# Editing a minibinder against a DUF7674 protein

The target was a DUF7674 domain-containing protein from Oxalobacteraceae.

Target sequence: MMEASCVQFIEKLMNTSNFLQGIALETLEYWEPDLPPVTILFAAIGKELTRRFDSMGNESIVIVFELIEDAMNANDNVLKSAVATGIIEAIISESSRNDELWSRIESQLGSTSKHHAEGWRNTAV

Starting binder sequence: MSLKELIILRAKFLGKDIGEYIANNIDNISDEKFEYLARYLEKAYDYFKEKLEEYVEDEEARENALKVFEEYFEVIERRRR

A model of the two together, with the target as the first chain:
């Protein structure tokens, strides 16, 4: 049901951060015996990433945002769409009332991710 | 990718992802999960309708993107009664 590239991407995030592992497993458990819709899983991850941004540790943050940027640059429209629609939109929504947090997250976004996030934030406001 | 292309892509992706999930699981999904996804799709539709009107001048392109959602609304209404 879920594309292999999306599964692999989630596994990399889970291996990078116990916070992201926790929310991914919690979401998967809630939707058992099925997998959640891709959008739901990726949005949950983006929300948790935003909520834990200041607690996650600098090394983990760098790796996570590199993984996000790699996905945004991939020749894989499903993965790219899932990251953009799920994770990046959730980051924007969750940080919408905290300009300081958004500024710190924005500084970690790669150029492709930042372009999409800034375009989206302007339309969402 | 332009902003209007991104809005169209995201609308079609989200509509299909959530809508197909509902349709494919319509007989087995719990009422709680069904309503969660149905409300998610309905909120997303309202959001994308607004953004498509704001950034996409071509009415046919807007209608084509929204059609993805509208087809699944029929499935939702049949489940609800």
């Amino acid at each position: 049901m879920m594309e292999a590239s999306c599964v692999q991407f989630i596994e990399k995030l889970m291996n990078t951060s116990n916070f992201l592992q926790g929310i991914a497993l919690e979401t998967l458990e809630y939707w058992e015996p099925d997998l959640p819709p891709v959008t739901i899983l990726f949005a949950a991850i983006g929300k948790e990433l935003t909520r834990r941004f200041d607690s996650m540790g600098n090394e983990s943050i760098v790796i996570v945002f590199e993984l996000i940027e790699d996905a945004m640059n991939a020749n894989d429209n499903v993965l790219k769409s899932a990251v953009a629609t799920g994770i990046i939109e959730a980051i924007i929504s969750e940080s919408s009332r905290n300009d300081e947090l958004w500024s710190r997250i924005e500084s970690q976004l790669g150029s492709t991710s930042k372009h999409h996030a800034e375009g989206w934030r302007n339309t969402a406001v | 990718m332009s902003l209007k292309e991104l809005i169209i892509l995201r609308a079609k992706f989200l509509g299909k992802d959530i809508g197909e999930y509902i349709a494919n699981n319509i007989d087995n999904i719990s009422d709680e999960k069904f309503e969660y996804l149905a409300r998610y799709l309905e909120k997303a539709y309202d959001y994308f309708k607004e953004k498509l009107e704001e950034y996409v001048e071509d009415e046919e392109a807007r209608e084509n993107a929204l059609k993805v959602f509208e087809e699944y609304f029929e499935v939702i209404e049949r489940r609800r009664r």

All structures and binding effects described here were computed, not measured.

## Candidate 1

Binder aspartate 17 was changed to asparagine. On the first helix, Asp17 had touched target Pro37 and Val38 and hydrogen-bonded to Thr39 and the backbone of Val38 and Thr39. The edit was predicted to be very harmful, so the starting design remained the parent sequence.

No reliable binding pose emerged. A carboxylate accepts hydrogen bonds through both oxygens and suits the exposed backbone NH groups at the start of a target helix. A neutral amide probably could not fill that role.

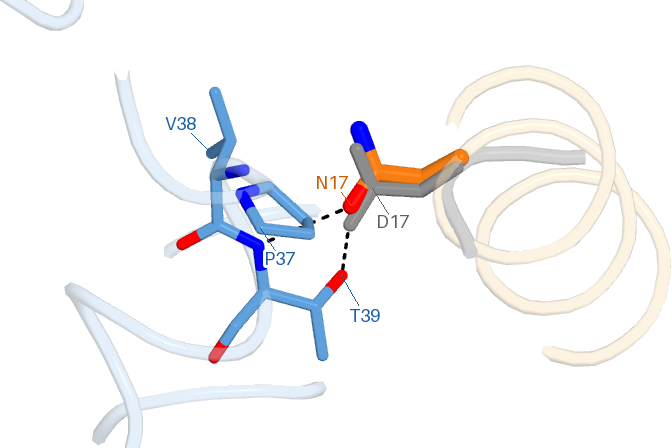
Aspartate 17 to asparagine, with the old side chain in gray, the new one in orange, and target Pro37, Val38 and Thr39 in blue. The close-ups each come from a single predicted structure, whose polar contacts are dashed; only those that persist from model to model count as bonds in the text.

## Candidate 2

The binder's second helix received two edits, leucine 37 to isoleucine and tyrosine 40 to histidine. Leu37 had rested against target Trp31, Pro37 and Ile40, and Tyr40 against target Thr39 and Ile40. The modelled interface deteriorated sharply, and the binder could not be placed with confidence. Either edit might have disrupted packing on this largely nonpolar patch.

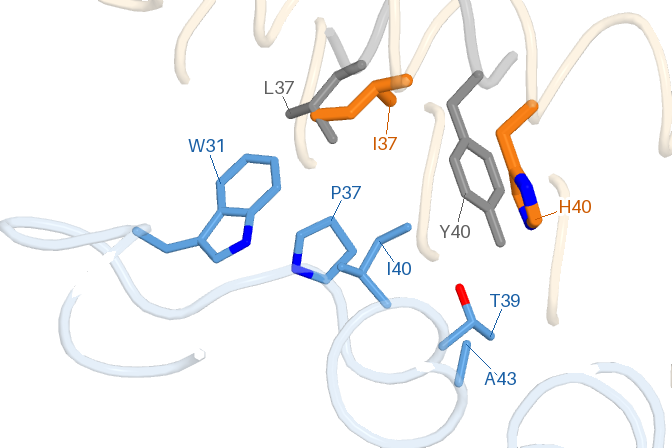
Leucine 37 to isoleucine and tyrosine 40 to histidine, near target Trp31, Pro37, Thr39 and Ile40.

## Candidate 3

This candidate combined tyrosine 21 to isoleucine with lysine 33 to glutamate. Binder Tyr21 had contacted target Trp31, Pro36 and Pro37 and hydrogen-bonded to the Leu35 backbone. Binder Lys33 had lain against target Tyr30 and Trp31, bonding to the backbone of Tyr30 and Glu32.

The pair was predicted to be very harmful and gave no dependable pose. Both edits removed donors to backbone carbonyls, so either could have been responsible.

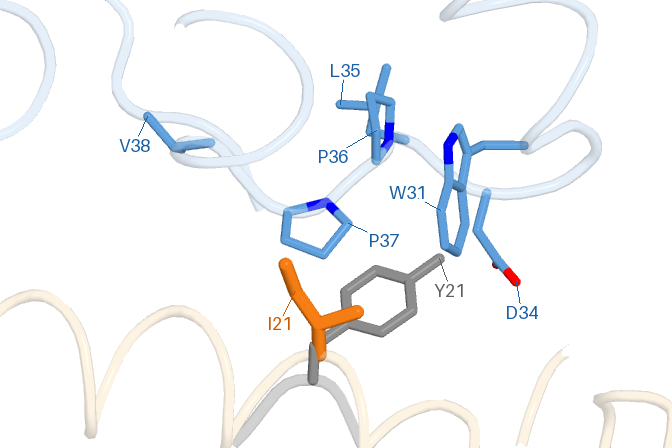
Tyrosine 21 to isoleucine, overlaid on the parent's pose near target Trp31, Leu35, Pro36 and Pro37.

## Candidate 4

Leucine 37 to isoleucine was tested alone, at the binder position facing target Trp31, Pro37 and Ile40. The modelled interface deteriorated severely, leaving no convincing pose. These side chains have the same size and similar hydrophobicity, so shape probably mattered: isoleucine branches nearer the backbone and also favors helices less.

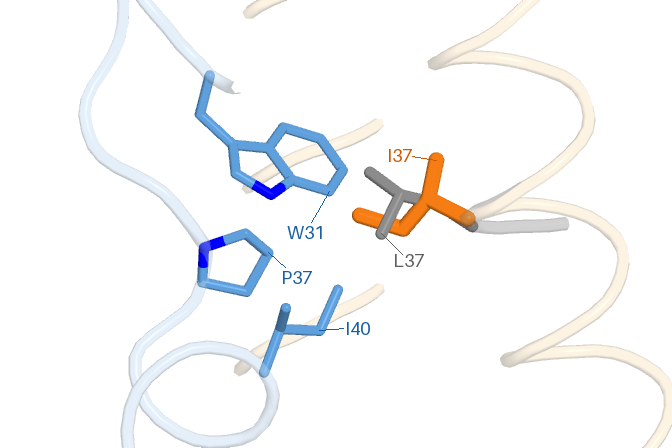
Leucine 37 to isoleucine, beside target Trp31, Pro37 and Ile40.

## Candidate 5

Phenylalanine 13 to methionine accompanied leucine 37 to isoleucine. Binder Phe13 had covered target Ser81, Ala82 and Thr85, while Leu37 had met the patch around target Trp31. The combination was predicted to be very harmful, with no reliable pose. Isoleucine had been enough to do that alone, so methionine's effect remained unknown.

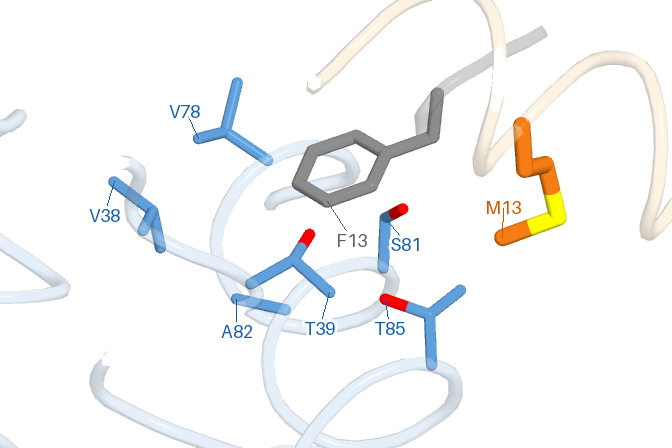
Phenylalanine 13 to methionine, near target Ser81, Ala82 and Thr85.

## Candidate 6

In the binder's first helix, arginine 10 was changed to proline. Arg10 had formed a salt bridge with target Glu89, hydrogen-bonded to Thr85 and leaned on Trp120. The modelled interface deteriorated greatly, and no clear pose was found. Proline cannot supply those polar interactions and, lacking a backbone NH, may also have distorted the helix.

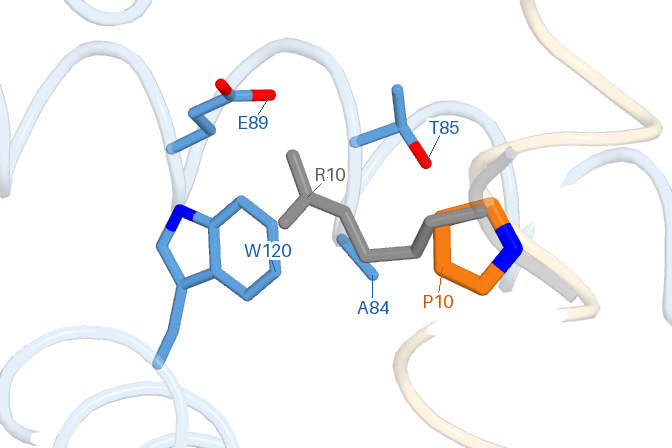
Arginine 10 to proline, overlaid on the parent's pose near target Thr85, Glu89 and Trp120.

## Candidate 7

Binder isoleucine 18, which had touched target Pro37 and Ile40, was changed to methionine. This was predicted to be harmful.

Met18 kept both partners. Elsewhere, binder Tyr21 gained contact with target Asp34, while binder Arg10 lost its packing against target Glu89. These shifts did not clearly explain the result, though flexible methionine may have fitted less snugly.

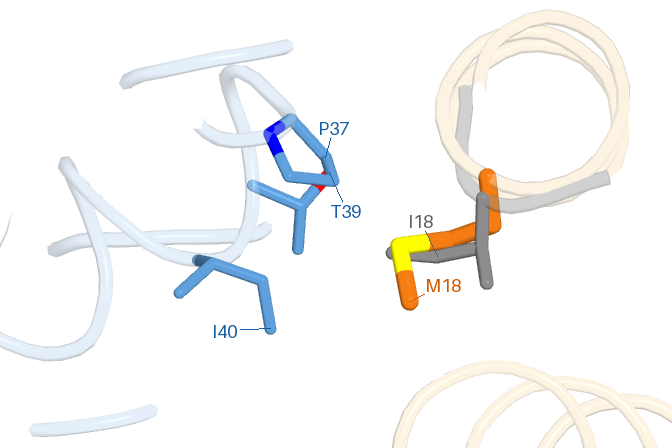
Isoleucine 18 to methionine, beside target Pro37, Thr39 and Ile40.

## Candidate 8

The edits were aspartate 17 to glutamate and tyrosine 21 to leucine. Binder Asp17 had hydrogen-bonded to target Val38 and Thr39, and Tyr21 to target Leu35. Together they were predicted to be very harmful, and the binder's placement became uncertain. Glutamate kept the charge but may have reached too far, while leucine lacked the ring and hydroxyl. Their effects could not be separated.

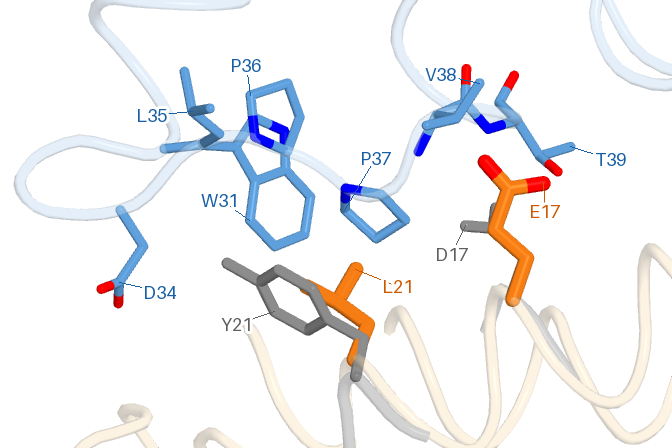
Aspartate 17 to glutamate and tyrosine 21 to leucine, overlaid on the parent's pose near target Trp31 and Asp34 through Thr39.

## Candidate 9

Tyrosine 36 to tryptophan altered a second-helix binder residue that had contacted target Trp31 and Ile40. The modelled interface deteriorated sharply.

Trp36 still touched target Ile40 but not Trp31, and binder Leu6 lost contact with target His116. The larger ring probably could not settle into the same space.

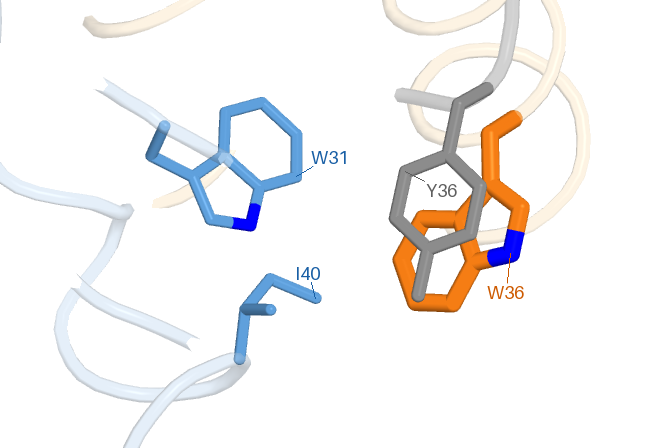
Tyrosine 36 to tryptophan, beside target Trp31 and Ile40.

## Candidate 10

Aspartate 17 to tyrosine was paired with tyrosine 21 to leucine. Both original binder residues had touched target Pro37 and bonded to the nearby backbone. The edits were predicted to be very harmful and yielded no trustworthy pose. Lost hydrogen bonds at either position, or crowding by Tyr17, could have been the cause.

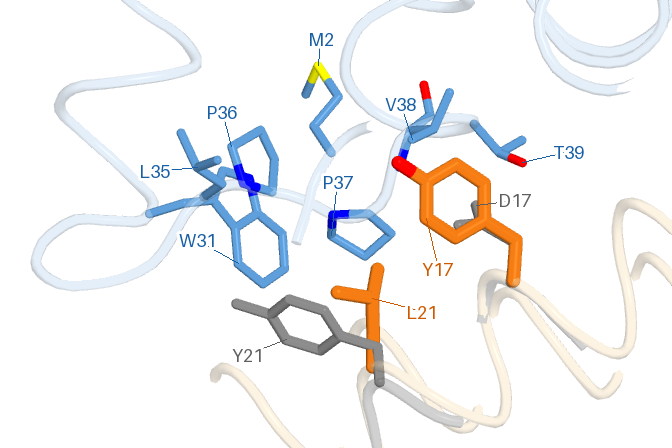
Aspartate 17 to tyrosine and tyrosine 21 to leucine, overlaid on the parent's pose near target Trp31 and Leu35 through Thr39.

## Candidate 11

This candidate carried phenylalanine 13 to proline and lysine 33 to glutamine. Binder Phe13 had contacted target Ser81, Ala82 and Thr85, and Lys33 had engaged target Tyr30 through Glu32. The modelled interface deteriorated severely, with no dependable placement. Proline may have bent the first helix, and glutamine lacked lysine's charge and reach, but neither was tested alone.

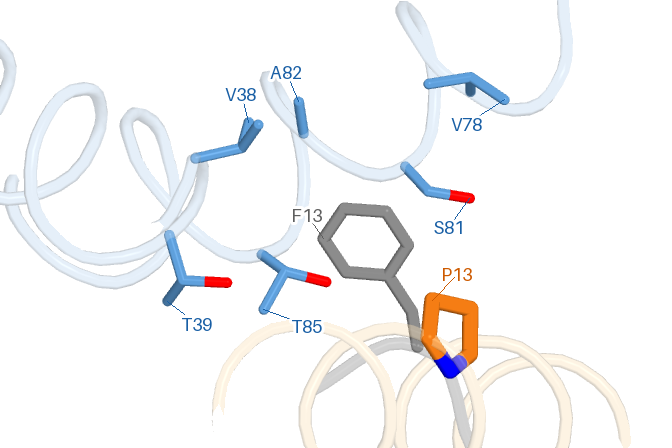
Phenylalanine 13 to proline, overlaid on the parent's pose near target Ser81, Ala82 and Thr85.

## Candidate 12

Binder tyrosine 36, whose ring had met target Trp31 and Ile40, was changed to phenylalanine. The edit was predicted to be helpful, and this candidate became the parent sequence.

Phe36 retained both contacts, and binder Arg10 gained packing against target Thr85. Given the tryptophan result, this nonpolar site seemed to prefer a single ring, with no hydroxyl to pull away from water.

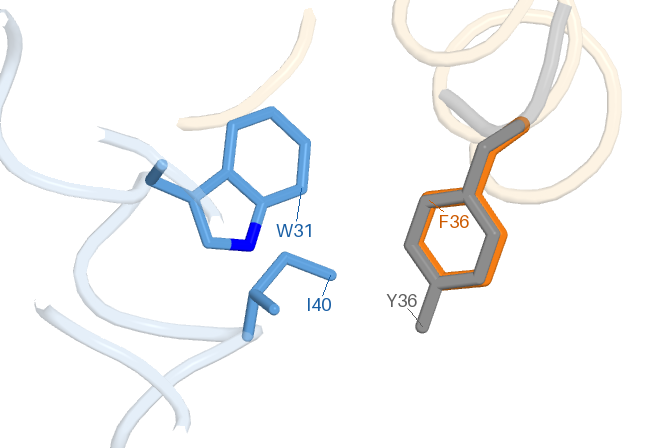
Tyrosine 36 to phenylalanine, beside target Trp31 and Ile40.

## Candidate 13

Binder lysine 33 was changed to arginine. Lys33 had touched target Tyr30 and Trp31 and bonded to the backbone of Tyr30 and Glu32. The edit was predicted to be very harmful.

Arg33 kept the bond to target Tyr30 and the Trp31 contact, but lost the other bond and the Tyr30 packing. The binder's own Glu32 also lost a hydrogen bond to target Tyr30. Positive charge alone was apparently insufficient without lysine's geometry.

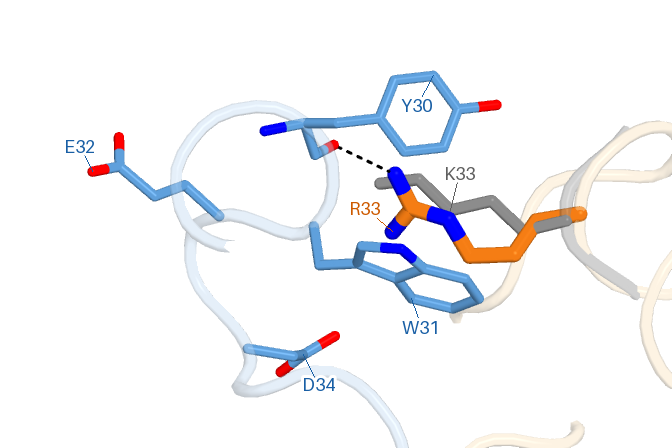
Lysine 33 to arginine, near target Tyr30, Trp31 and Glu32.

## Candidate 14

Leucine 6 to alanine came with lysine 33 to tyrosine. In the parent sequence, Leu6 had touched target Ala84 and His116, and Lys33 had engaged target Tyr30 through Glu32. The modelled interface deteriorated greatly, leaving the pose unresolved. Reduced packing by alanine, loss of lysine's backbone bonds, or both were plausible causes.

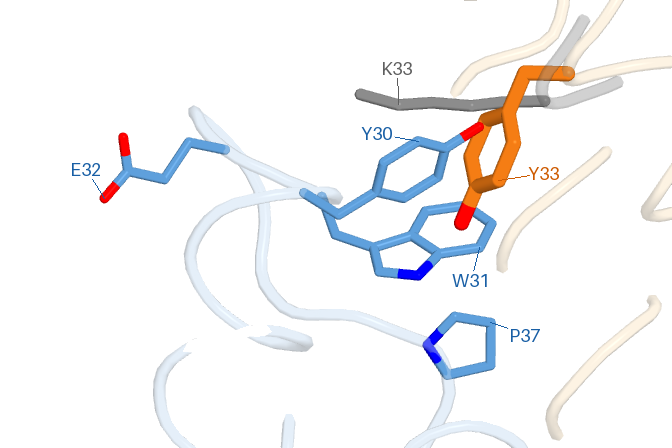
Lysine 33 to tyrosine, overlaid on the parent's pose near target Tyr30, Trp31 and Glu32.

## Candidate 15

The edits were isoleucine 29 to leucine, in a binder loop, and lysine 49 to glutamate, in the second helix. Neither original residue had consistently touched the target. The modelled interface improved greatly, and both edits joined Phe36 in the parent sequence.

Neither new residue made lasting target contact, although binder Leu6 now reached target Trp120. The contacts did little to explain so large a gain. Changes in the binder's internal packing or charge were possible reasons, and neither edit could be credited alone.

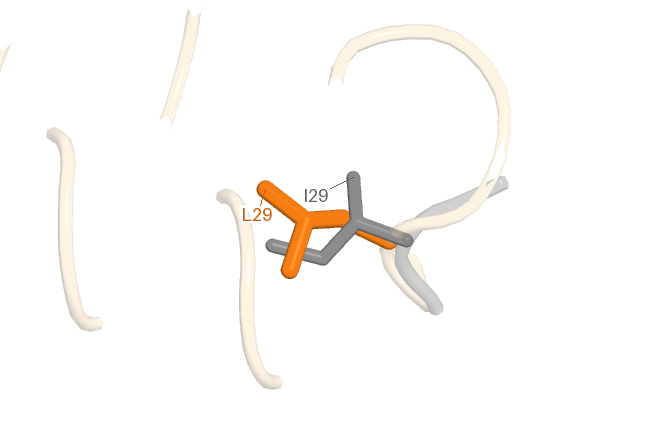
Isoleucine 29 to leucine, with no target residue near enough to show.

## Candidate 16

Serine 2 to tyrosine was combined with leucine 37 to isoleucine. Binder Ser2 had only grazed target His116, whereas Leu37 had sat against target Trp31, Pro37 and Ile40. The pair was predicted to be very harmful, with no convincing pose. This matched the earlier Ile37 results and revealed little about Tyr2.

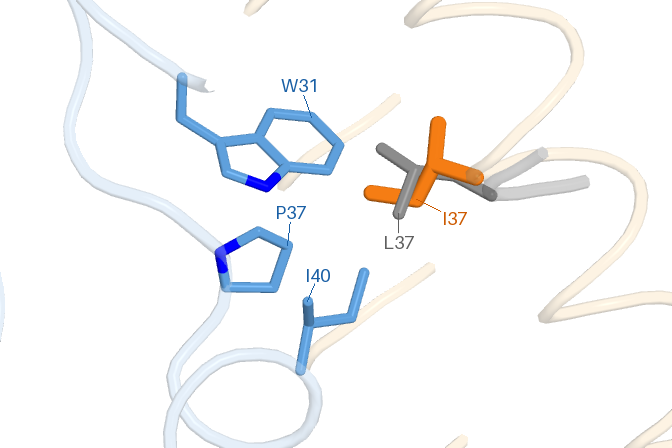
Leucine 37 to isoleucine, near target Trp31, Pro37 and Ile40.

## Candidate 17

The second helix received leucine 37 to tryptophan and tyrosine 55 to isoleucine. Binder Leu37 had occupied the patch around target Trp31, and Tyr55 had hydrogen-bonded to the backbone of target Gly119. The modelled interface deteriorated sharply, and no reliable arrangement emerged. Tryptophan may have been too bulky, although losing the tyrosine hydroxyl could also have contributed.

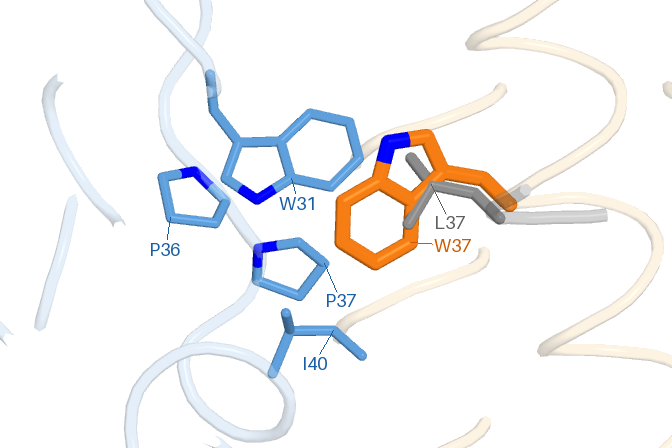
Leucine 37 to tryptophan, near target Trp31, Pro36, Pro37 and Ile40.

## Candidate 18

Binder leucine 9, which had rested on target Asn77 from the first helix, was changed to lysine. This was predicted to be harmful.

Lys9 merely brushed target Asn77 and Ser81. Binder Leu6 lost target Lys80 and Trp120, and binder Leu3 exchanged target His116 for Gly119. New contacts from binder Arg10 to the target Ala84 backbone, and from binder Phe13 to target Thr85, apparently did not compensate for looser packing near the start of the helix.

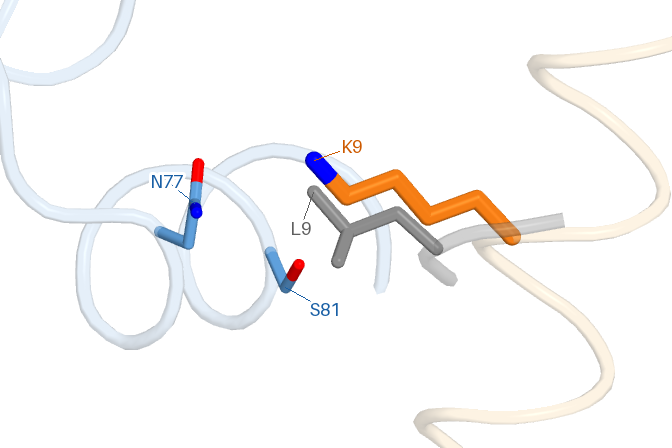
Leucine 9 to lysine, beside target Asn77 and Ser81.

## Candidate 19

Leucine 9 to glycine accompanied tyrosine 21 to isoleucine. Binder Leu9 had touched target Asn77, while Tyr21 had covered target Trp31 and Leu35 through Pro37, bonding to the Leu35 backbone. The modelled interface deteriorated severely.

Gly9 made no lasting contact, and Ile21 retained only target Pro37. Contacts also shifted at binder Leu3, Leu6, Arg10 and Phe13. Both smaller side chains gave up interactions, and glycine may have loosened the helix, so neither could be blamed alone.

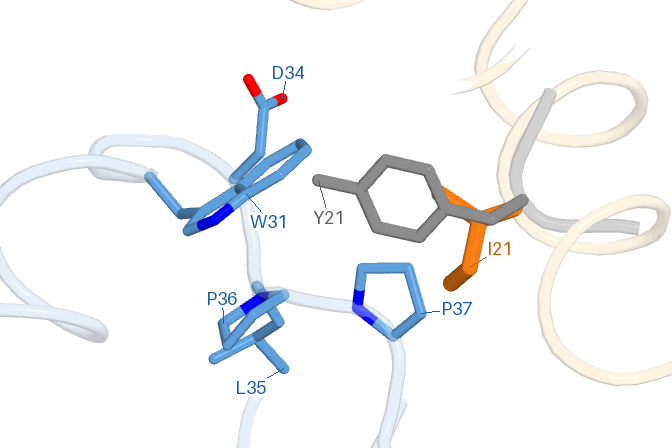
Tyrosine 21 to isoleucine, near target Trp31 and Asp34 through Pro37.

## What this target wants from a binder

Candidate 15 was the best design, with a confidently modelled interface predicted to be far better than the starting one. It carried tyrosine 36 to phenylalanine, isoleucine 29 to leucine and lysine 49 to glutamate.

Final binder sequence: MSLKELIILRAKFLGKDIGEYIANNIDNLSDEKFEFLARYLEKAYDYFEEKLEEYVEDEEARENALKVFEEYFEVIERRRR

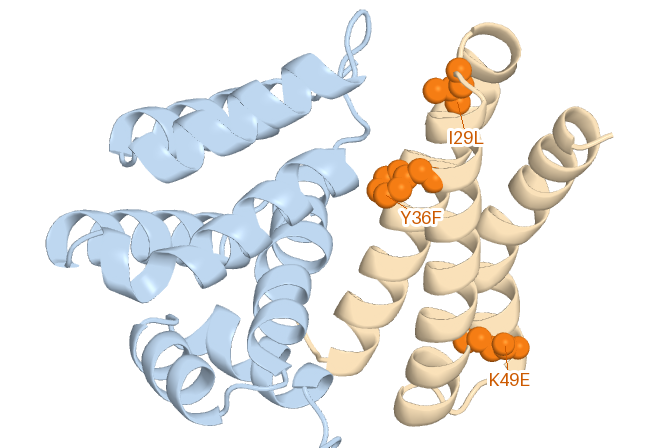
The final complex, with the target in pale blue, the binder in pale orange and the side chains that differ from the start as orange spheres.

The predictions favored closely fitting nonpolar side chains against target Trp31, Pro37 and Ile40: isoleucine at binder position 18, phenylalanine at 36 and leucine at 37. They also favored precise partners for the target's backbone, namely a short carboxylate at binder position 17 for target Val38 and Thr39, and lysine at 33 for target Tyr30. Binder Tyr21 supplied both a ring and a backbone hydrogen bond, though it was only edited in combinations.

On the neighboring surface, the favored design placed binder Arg10 against target Thr85, Glu89 and Trp120, flanked by nonpolar binder Leu6, Leu9 and Phe13. Of these, only positions 9 and 10 were tested singly. Binder Leu29 and Glu49 were favored as a pair, probably for indirect reasons.

The predictions argued against proline in the first helix, lysine at binder position 9 and a larger ring at 36. They also discouraged several seemingly conservative replacements: asparagine at 17, methionine at 18, arginine at 33 and isoleucine at 37.